An arginine on a strand near the target's N-terminus was the most distinctive residue of this site: its backbone hydrogen-bonded to the binder, while its side chain lay near both a glutamate and an arginine of the binder. The target was a bacterial UPF0033 domain-containing protein, and the binder a 120-residue nanobody. All structures here were modelled, and all effects on binding were computed from those models rather than measured.

Target sequence: MKVNYRLDFRGSITPITLLKVTQMIMKMAPDEVIEIQGSDLDAKQDLFRVLPESSYELISVDITDNKGSGSFYRILLKKRA

Starting nanobody: QVQLQESGGGLVQPGGSLRLSCAASGSIFGIIRMGWYRQAPGKQREQVATITNDGTTKYADSVKGRFTISRDNAKNTVYLQMNSLKPEDTAVYYCNAEQEIEIDFSRFSWGQGTQVTVSS

Backbone model:
């Protein structure tokens, strides 16, 4: 999958960061892809609650559970027209 | 934004070598990583090698010991030296640049690709 943007939440998530993700998705061109990485699964759910579902297609969600490092997620979203 | 120009692909016999080049131009401020990816017909694009602006490299297991990524910062150019080439290395090779647009937020630029064919 050709990725156009990456957002790396591995470290922290704040309301300002979530707003920036929403603004970026609104400005993306059709068919552009963003990769979102993070470590907080509750924040992952918050991300989906704030994103306008009509603006994107969910391509994949991958979760890796590392006992010593905790869980990580990688989300690929494609911008809809 | 960032324009990437690849060169150096071609046809080579197994065991041979090729050197790929990728020059970055345009709005190149903020590039933090450059690299090479490849895509064989019917397969997913895969990471081959990357290099950060501080010189840290990463390689796919399938190319370790055979491929070397390097960078000339003065020319904003990355190179991929590919030695001991095998038929399974046949693919279109794409240059990629990651540009940090703000903290933890990056934009990727992709080259058009250069064909590498290793024919037995």
């Amino acid at each position: 999958m050709k990725v156009n943007y990456r957002l790396d939440f591995r470290g922290s998530i704040t309301p300002i960061t979530l707003l920036k993700v929403t603004q970026m998705i609104m400005k993306m061109a059709p068919d552009e892809v963003i990769e979102i990485q993070g470590s907080d699964l509750d924040a992952k759910q918050d991300l989906f609650r704030v994103l306008p579902e009509s603006s994107y297609e969910l391509i994949s969600v991958d979760i890796t559970d590392n006992k010593g490092s905790g869980s990580f997620y990688r989300i690929l979203l494609k911008k809809r027209a | 934004q960032v324009q990437l120009q690849e060169s150096g692909g071609g046809l080579v016999q197994p065991g041979g070598s090729l050197r790929l080049s990728c020059a970055a131009s345009g709005s190149i401020f903020g590039i933090i990583r450059m690299g090479w990816y490849r895509q064989a017909p019917g397969k997913q694009r895969e990471q081959v090698a990357t290099i950060t602006n501080d010189g840290t490299t990463k390689y796919a297991d399938s190319v370790k010991g055979r491929f070397t990524i390097s960078r000339d910062n003065a020319k904003n150019t990355v190179y991929l030296q590919m030695n001991s080439l095998k038929p399974e290395d046949t693919a279109v090779y794409y240059c990629n640049a990651e540009q940090e647009i703000e903290i933890d937020f990056s934009r990727f630029s992709w080259g058009q690709g250069t064909q590498v064919t290793v024919s037995s």

Residues were numbered sequentially along each chain, not by an antibody convention. The binder's CDR3 loop lay along the target strand, with backbone hydrogen bonds from binder D104, S106 and F108 to target D8, R6 and N4, respectively. Each step made substitutions in the incumbent, the best design up to that point.

## Step 1: S106→N

Binder S106 sat in the middle of this pairing, opposite target R6. With asparagine there, the design was predicted to bind far worse. It could not be placed reliably on the target, so there were no new contacts to interpret. The position may have had room only for a small side chain.

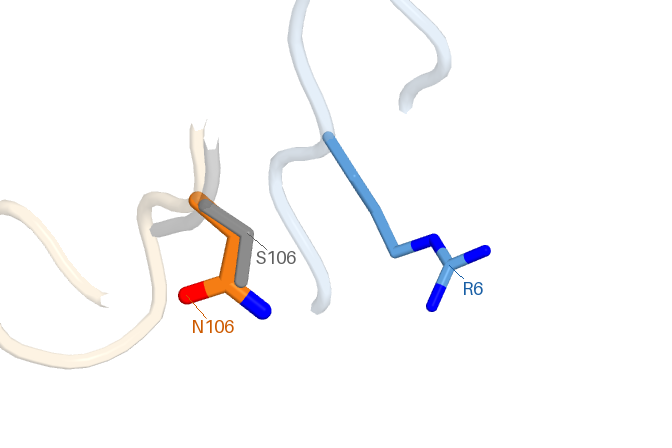
S106→N beside target R6, with the old side chain in gray, the new one in orange and the target in blue. Only one of the repeated predictions is pictured each time, with dashes for its possible hydrogen bonds; the text goes by what most predictions agree on, which may be fewer bonds.

## Step 2: E102→D

In CDR3, E102 formed a salt bridge with K20 on a target helix. Shortening it to aspartate left predicted affinity about the same, and the incumbent stayed. D102 only grazed K20, which suggested that the bridge contributed little in this design.

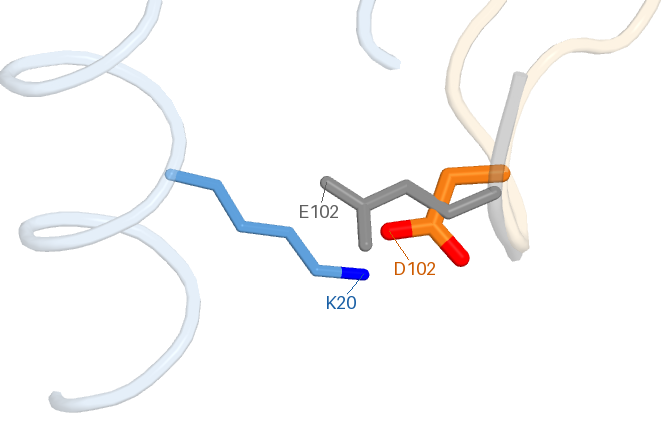
E102→D near target K20.

## Step 3: E98→I + D104→N + F108→Y

Among these CDR3 residues, E98 formed a salt bridge with target R6, D104 lay against target D8, and F108 covered target V3, N4, Y5 and R6. The combination was level with the incumbent by the score and was not kept.

I98 lost the bridge, N104 added a hydrogen bond to the D8 backbone, and Y108 no longer touched Y5, which binder I101 now reached. Gains and losses may have cancelled, or each may have been small.

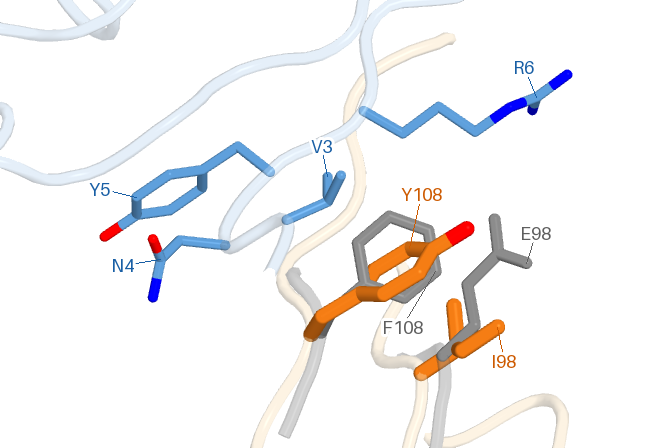
F108→Y and E98→I with target V3, N4, Y5 and R6.

## Step 4: R107→D

R107 of CDR3 rested against target Y5. Predicted affinity decreased sharply with aspartate, and no dependable binding mode emerged. A short, negatively charged side chain was probably a poor cover for the tyrosine ring, although the effects of length and charge could not be separated.

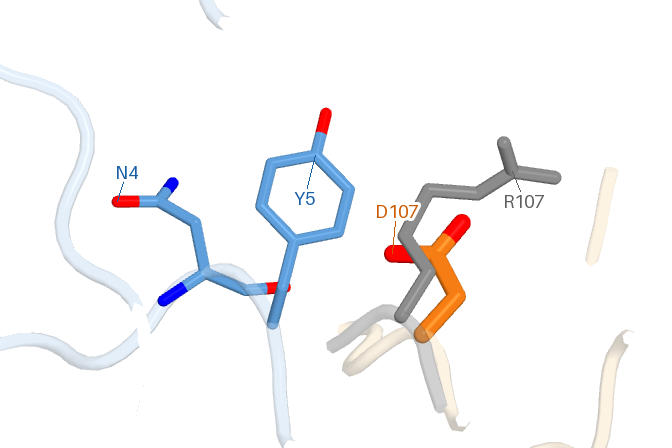
R107→D beside target N4 and Y5.

## Step 5: F105→H

The CDR3 residue F105 touched L7 on the target strand and M24 on the helix. The histidine variant was far inferior by the score, and its position on the target was uncertain. Histidine kept a ring but brought polar nitrogens, which were likely costly to bury against these hydrophobic residues.

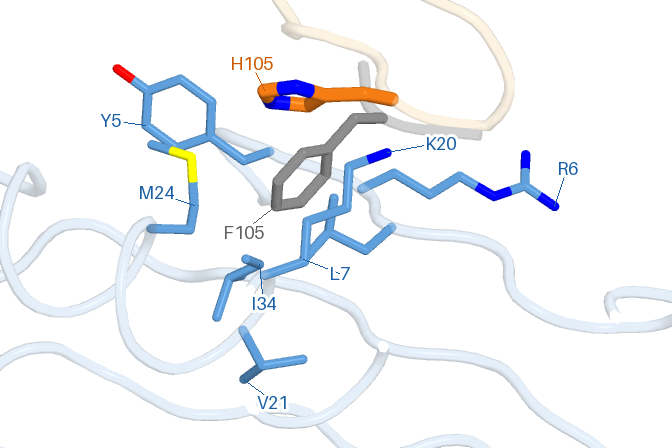
F105→H among target residues including L7, V21, M24 and I34.

## Step 6: D104→F

Binder D104 paired with the backbone of target D8 and packed against it, putting two acids side by side. With phenylalanine, the design was predicted to bind better and became the incumbent.

F104 kept the backbone bond and reached target I13 and T17, while binder F105 gained contact with target I34. The added nonpolar packing was a plausible cause. Removing charge repulsion may also have helped, though neutral N104 had brought no net gain within the combination of step 3.

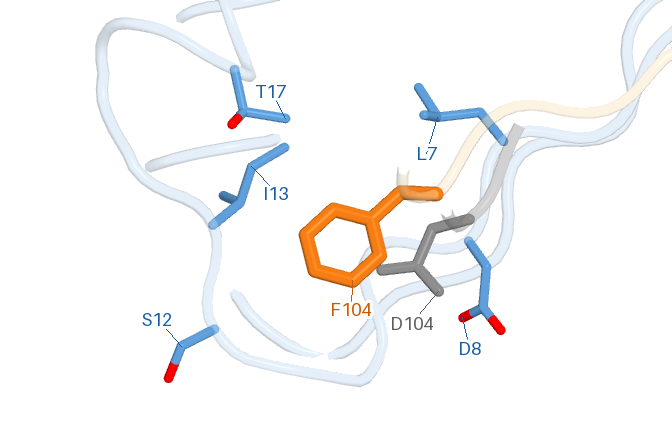
D104→F with target L7, D8, S12, I13 and T17.

## Step 7: F108→Y

In the new incumbent, binder F108 lay over target V3, N4 and R6. Tyrosine made no appreciable difference to predicted affinity and was not retained. It preserved those contacts and the backbone bond to N4, and binder F105 picked up target I25. The extra hydroxyl apparently found nothing useful to do.

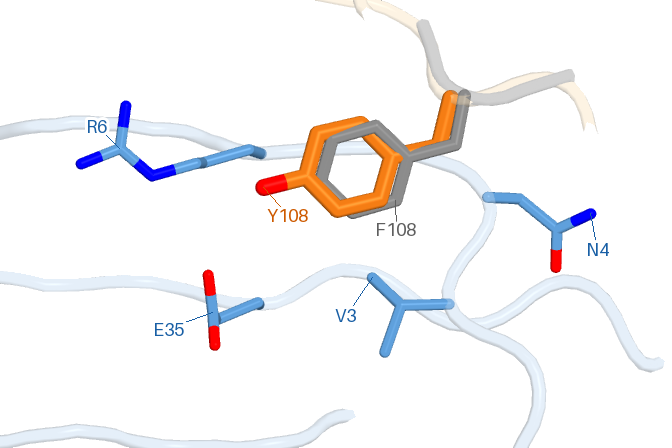
F108→Y with target V3, N4, R6 and E35.

## Step 8: F108→V

The same phenylalanine, over target V3, N4 and R6, was exchanged for the smaller valine. Predicted affinity increased, and V108 was carried forward.

Valine kept the backbone bond and touched target V3, N4 and Y5. Elsewhere, binder E98 packed against target R6 and binder F105 against target I25, although that last contact had appeared without benefit in step 7. As a β-branched residue, valine may have suited the extended backbone of the pairing better than either ring.

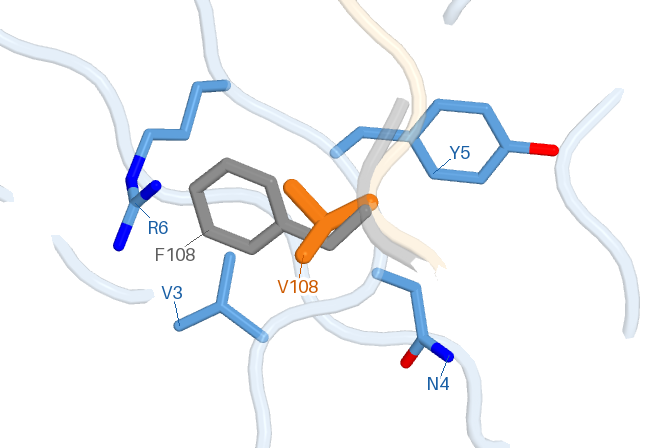
F108→V beside target V3, N4, Y5 and R6.

## Step 9: E98→D + F105→L + V108→L

Binder E98 bridged to target R6, F105 was surrounded by target Y5, L7, V21, M24, I25 and I34, and V108 touched target V3, N4 and Y5. The variant was predicted to bind about as well as the incumbent, which remained.

D98 held the bridge, L105 kept only Y5, L7 and M24, and L108 added R6. Binder E102 traded target M24 for a salt bridge with K20, F104 moved from target I13 to F9 and T14, and I103 left target T17. These shifts may have offset one another.

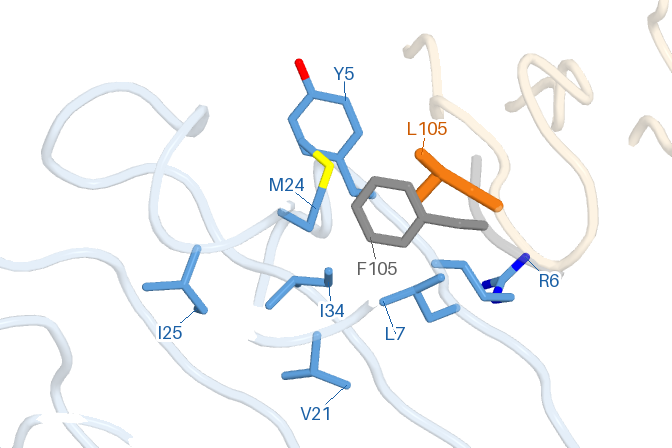
F105→L among target residues including Y5, L7, M24 and I25.

## Step 10: R107→I

Binder R107 still leaned on target Y5. Isoleucine was inferior by the score and was set aside.

I107 also touched Y5, and binder framework residue R45 gained a backbone bond with target M1. However, binder E102, I103 and F104 lost their respective contacts with target M24, T17 and I13. The cost may therefore have come from how this particular loop settled, more than from position 107 itself.

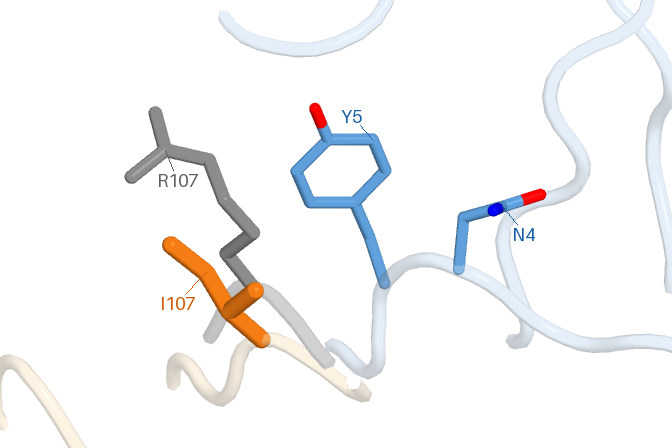
R107→I beside target N4 and Y5.

## Step 11: E102→D + I103→P + F105→L

Within CDR3, E102 touched target M24, I103 touched target T17, and F105 occupied the hydrophobic patch between strand and helix. Together, the substitutions increased predicted affinity, and all three passed into the incumbent.

D102 formed a salt bridge with target K20, P103 had no lasting contact, and L105 lay against target Y5, L7 and M24. Binder F104 exchanged target S12 and I13 for F9, and E98 lost its packing with target R6 while keeping the salt bridge.

Proline might have stiffened the loop in a useful shape, but it was never tried alone. D102 and L105 had each appeared in a neutral step on a different background, so the credit belonged to the combination.

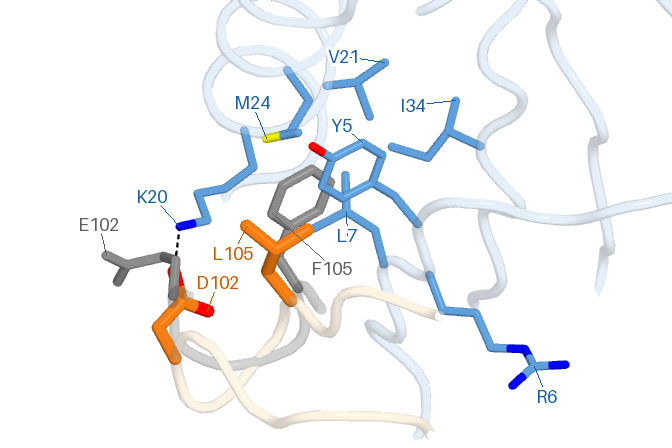
F105→L and E102→D with target residues including Y5, L7, K20 and M24.

## Step 12: S106→P

Binder S106 continued to pair with the backbone of target R6. Proline brought a large decrease in predicted affinity, with no trustworthy bound structure. It lacked the amide hydrogen used in strand pairing and probably distorted the backbone. Since asparagine had that hydrogen and also fared badly, side-chain fit likely mattered too.

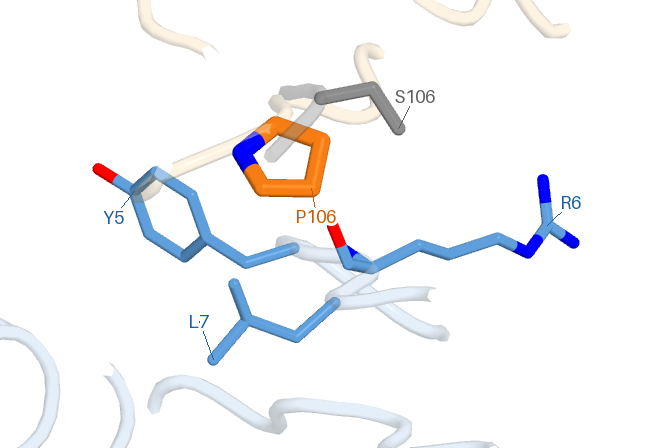
S106→P laid onto the earlier design's pose, with target Y5, R6 and L7.

## Step 13: I101→Q

I101 in CDR3 had no consistent partner on the target. The glutamine variant was comparable by the score and was not adopted. Q101 found no partner either, which probably explained why polarity mattered little here.

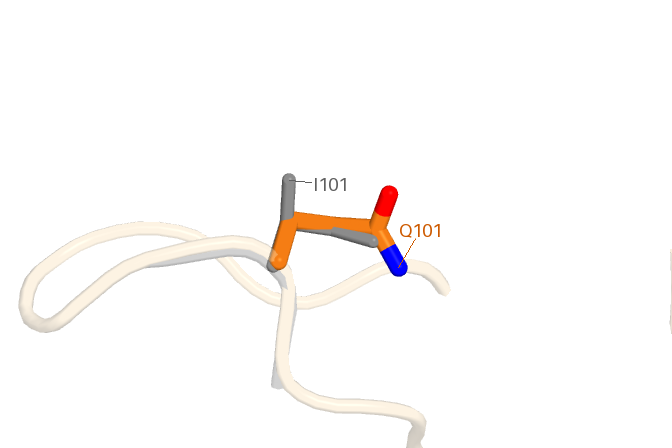
I101→Q, with no target residue close enough to be drawn.

## Step 14: I28→L + G30→N + R107→I

I28 and G30 in CDR1 made no regular contact with the target, whereas binder R107 now both packed against and hydrogen-bonded to target Y5. Predicted affinity was essentially unchanged, so the incumbent stood. L28 and N30 stayed out of the interface, and I107 kept the packing without the hydrogen bond.

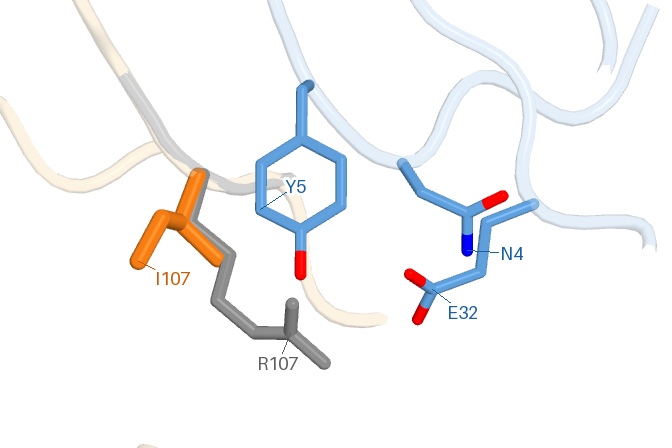
R107→I with target N4, Y5 and E32.

## Step 15: R107→I

Binder R107, the partner of target Y5, was next replaced on its own. This design was also predicted to bind about as well as the incumbent, and arginine was retained.

I107 again covered Y5, so the hydrogen bond seemed dispensable and the CDR1 substitutions had probably masked no penalty. The contacts lost in step 10 involved a part of the loop that had since been remodelled, perhaps explaining why the same substitution was now tolerated.

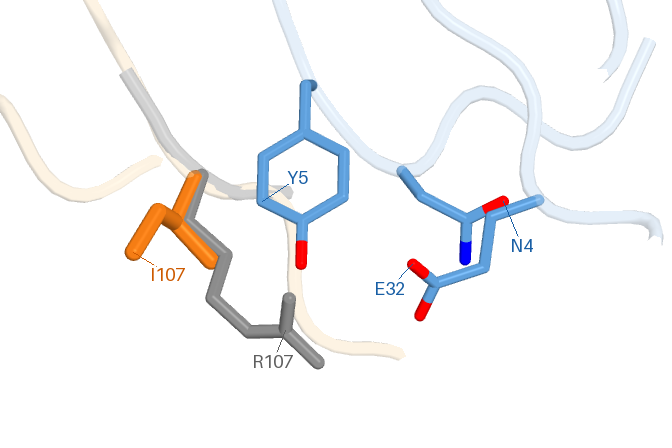
R107→I near target N4, Y5 and E32.

## Step 16: R33→A

R33 in CDR1 placed a positive charge close to target R6. Alanine was neither superior nor inferior by the score, and was not kept. A33 had no stable contact with the target, and the result suggested that any repulsion between the arginines had been minor.

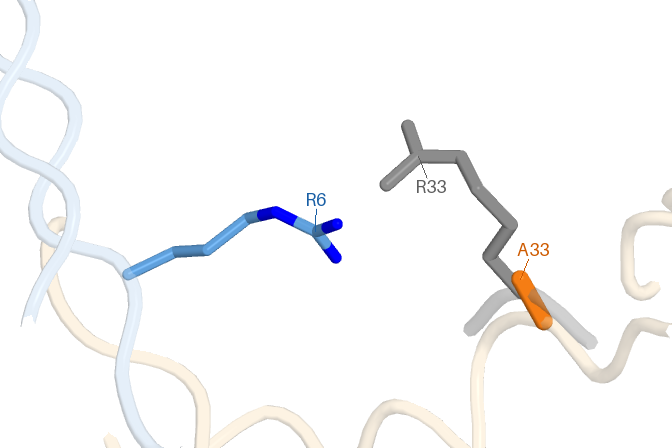
R33→A near target R6.

## What the predictions favored

The best design overall came from step 11 and carried E102→D + I103→P + D104→F + F105→L + F108→V. It was predicted to bind far better than the start, although confidence in its modelled interface was only moderate.

Final nanobody: QVQLQESGGGLVQPGGSLRLSCAASGSIFGIIRMGWYRQAPGKQREQVATITNDGTTKYADSVKGRFTISRDNAKNTVYLQMNSLKPEDTAVYYCNAEQEIDPFLSRVSWGQGTQVTVSS

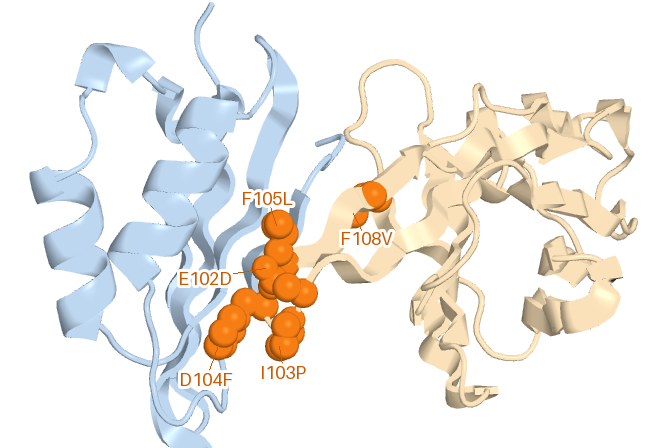
The whole final complex, with the target in pale blue, the binder in pale orange and side chains that differ from the start as orange spheres.

The predictions favored a CDR3 paired through positions 104, 106 and 108 with the backbone of target D8, R6 and N4, with framework W110 against target K2 and V3. The preferred side chains were phenylalanine at 104, a small serine at 106, and valine rather than an aromatic ring at 108. Between them, 105 called for a hydrophobic residue, phenylalanine or leucine, against target L7 and M24. Position 107 needed to cover target Y5, which arginine did throughout and isoleucine did without penalty only in the later loop.

Binder E98 and D102 formed salt bridges with target R6 and K20, but neither bridge was shown to be essential, and D102, P103 and L105 were favored only as a set. The substitutions tried at 28, 30, 33 and 101 made little difference. The predictions weighed most heavily against histidine at 105, asparagine or proline at 106, and aspartate at 107.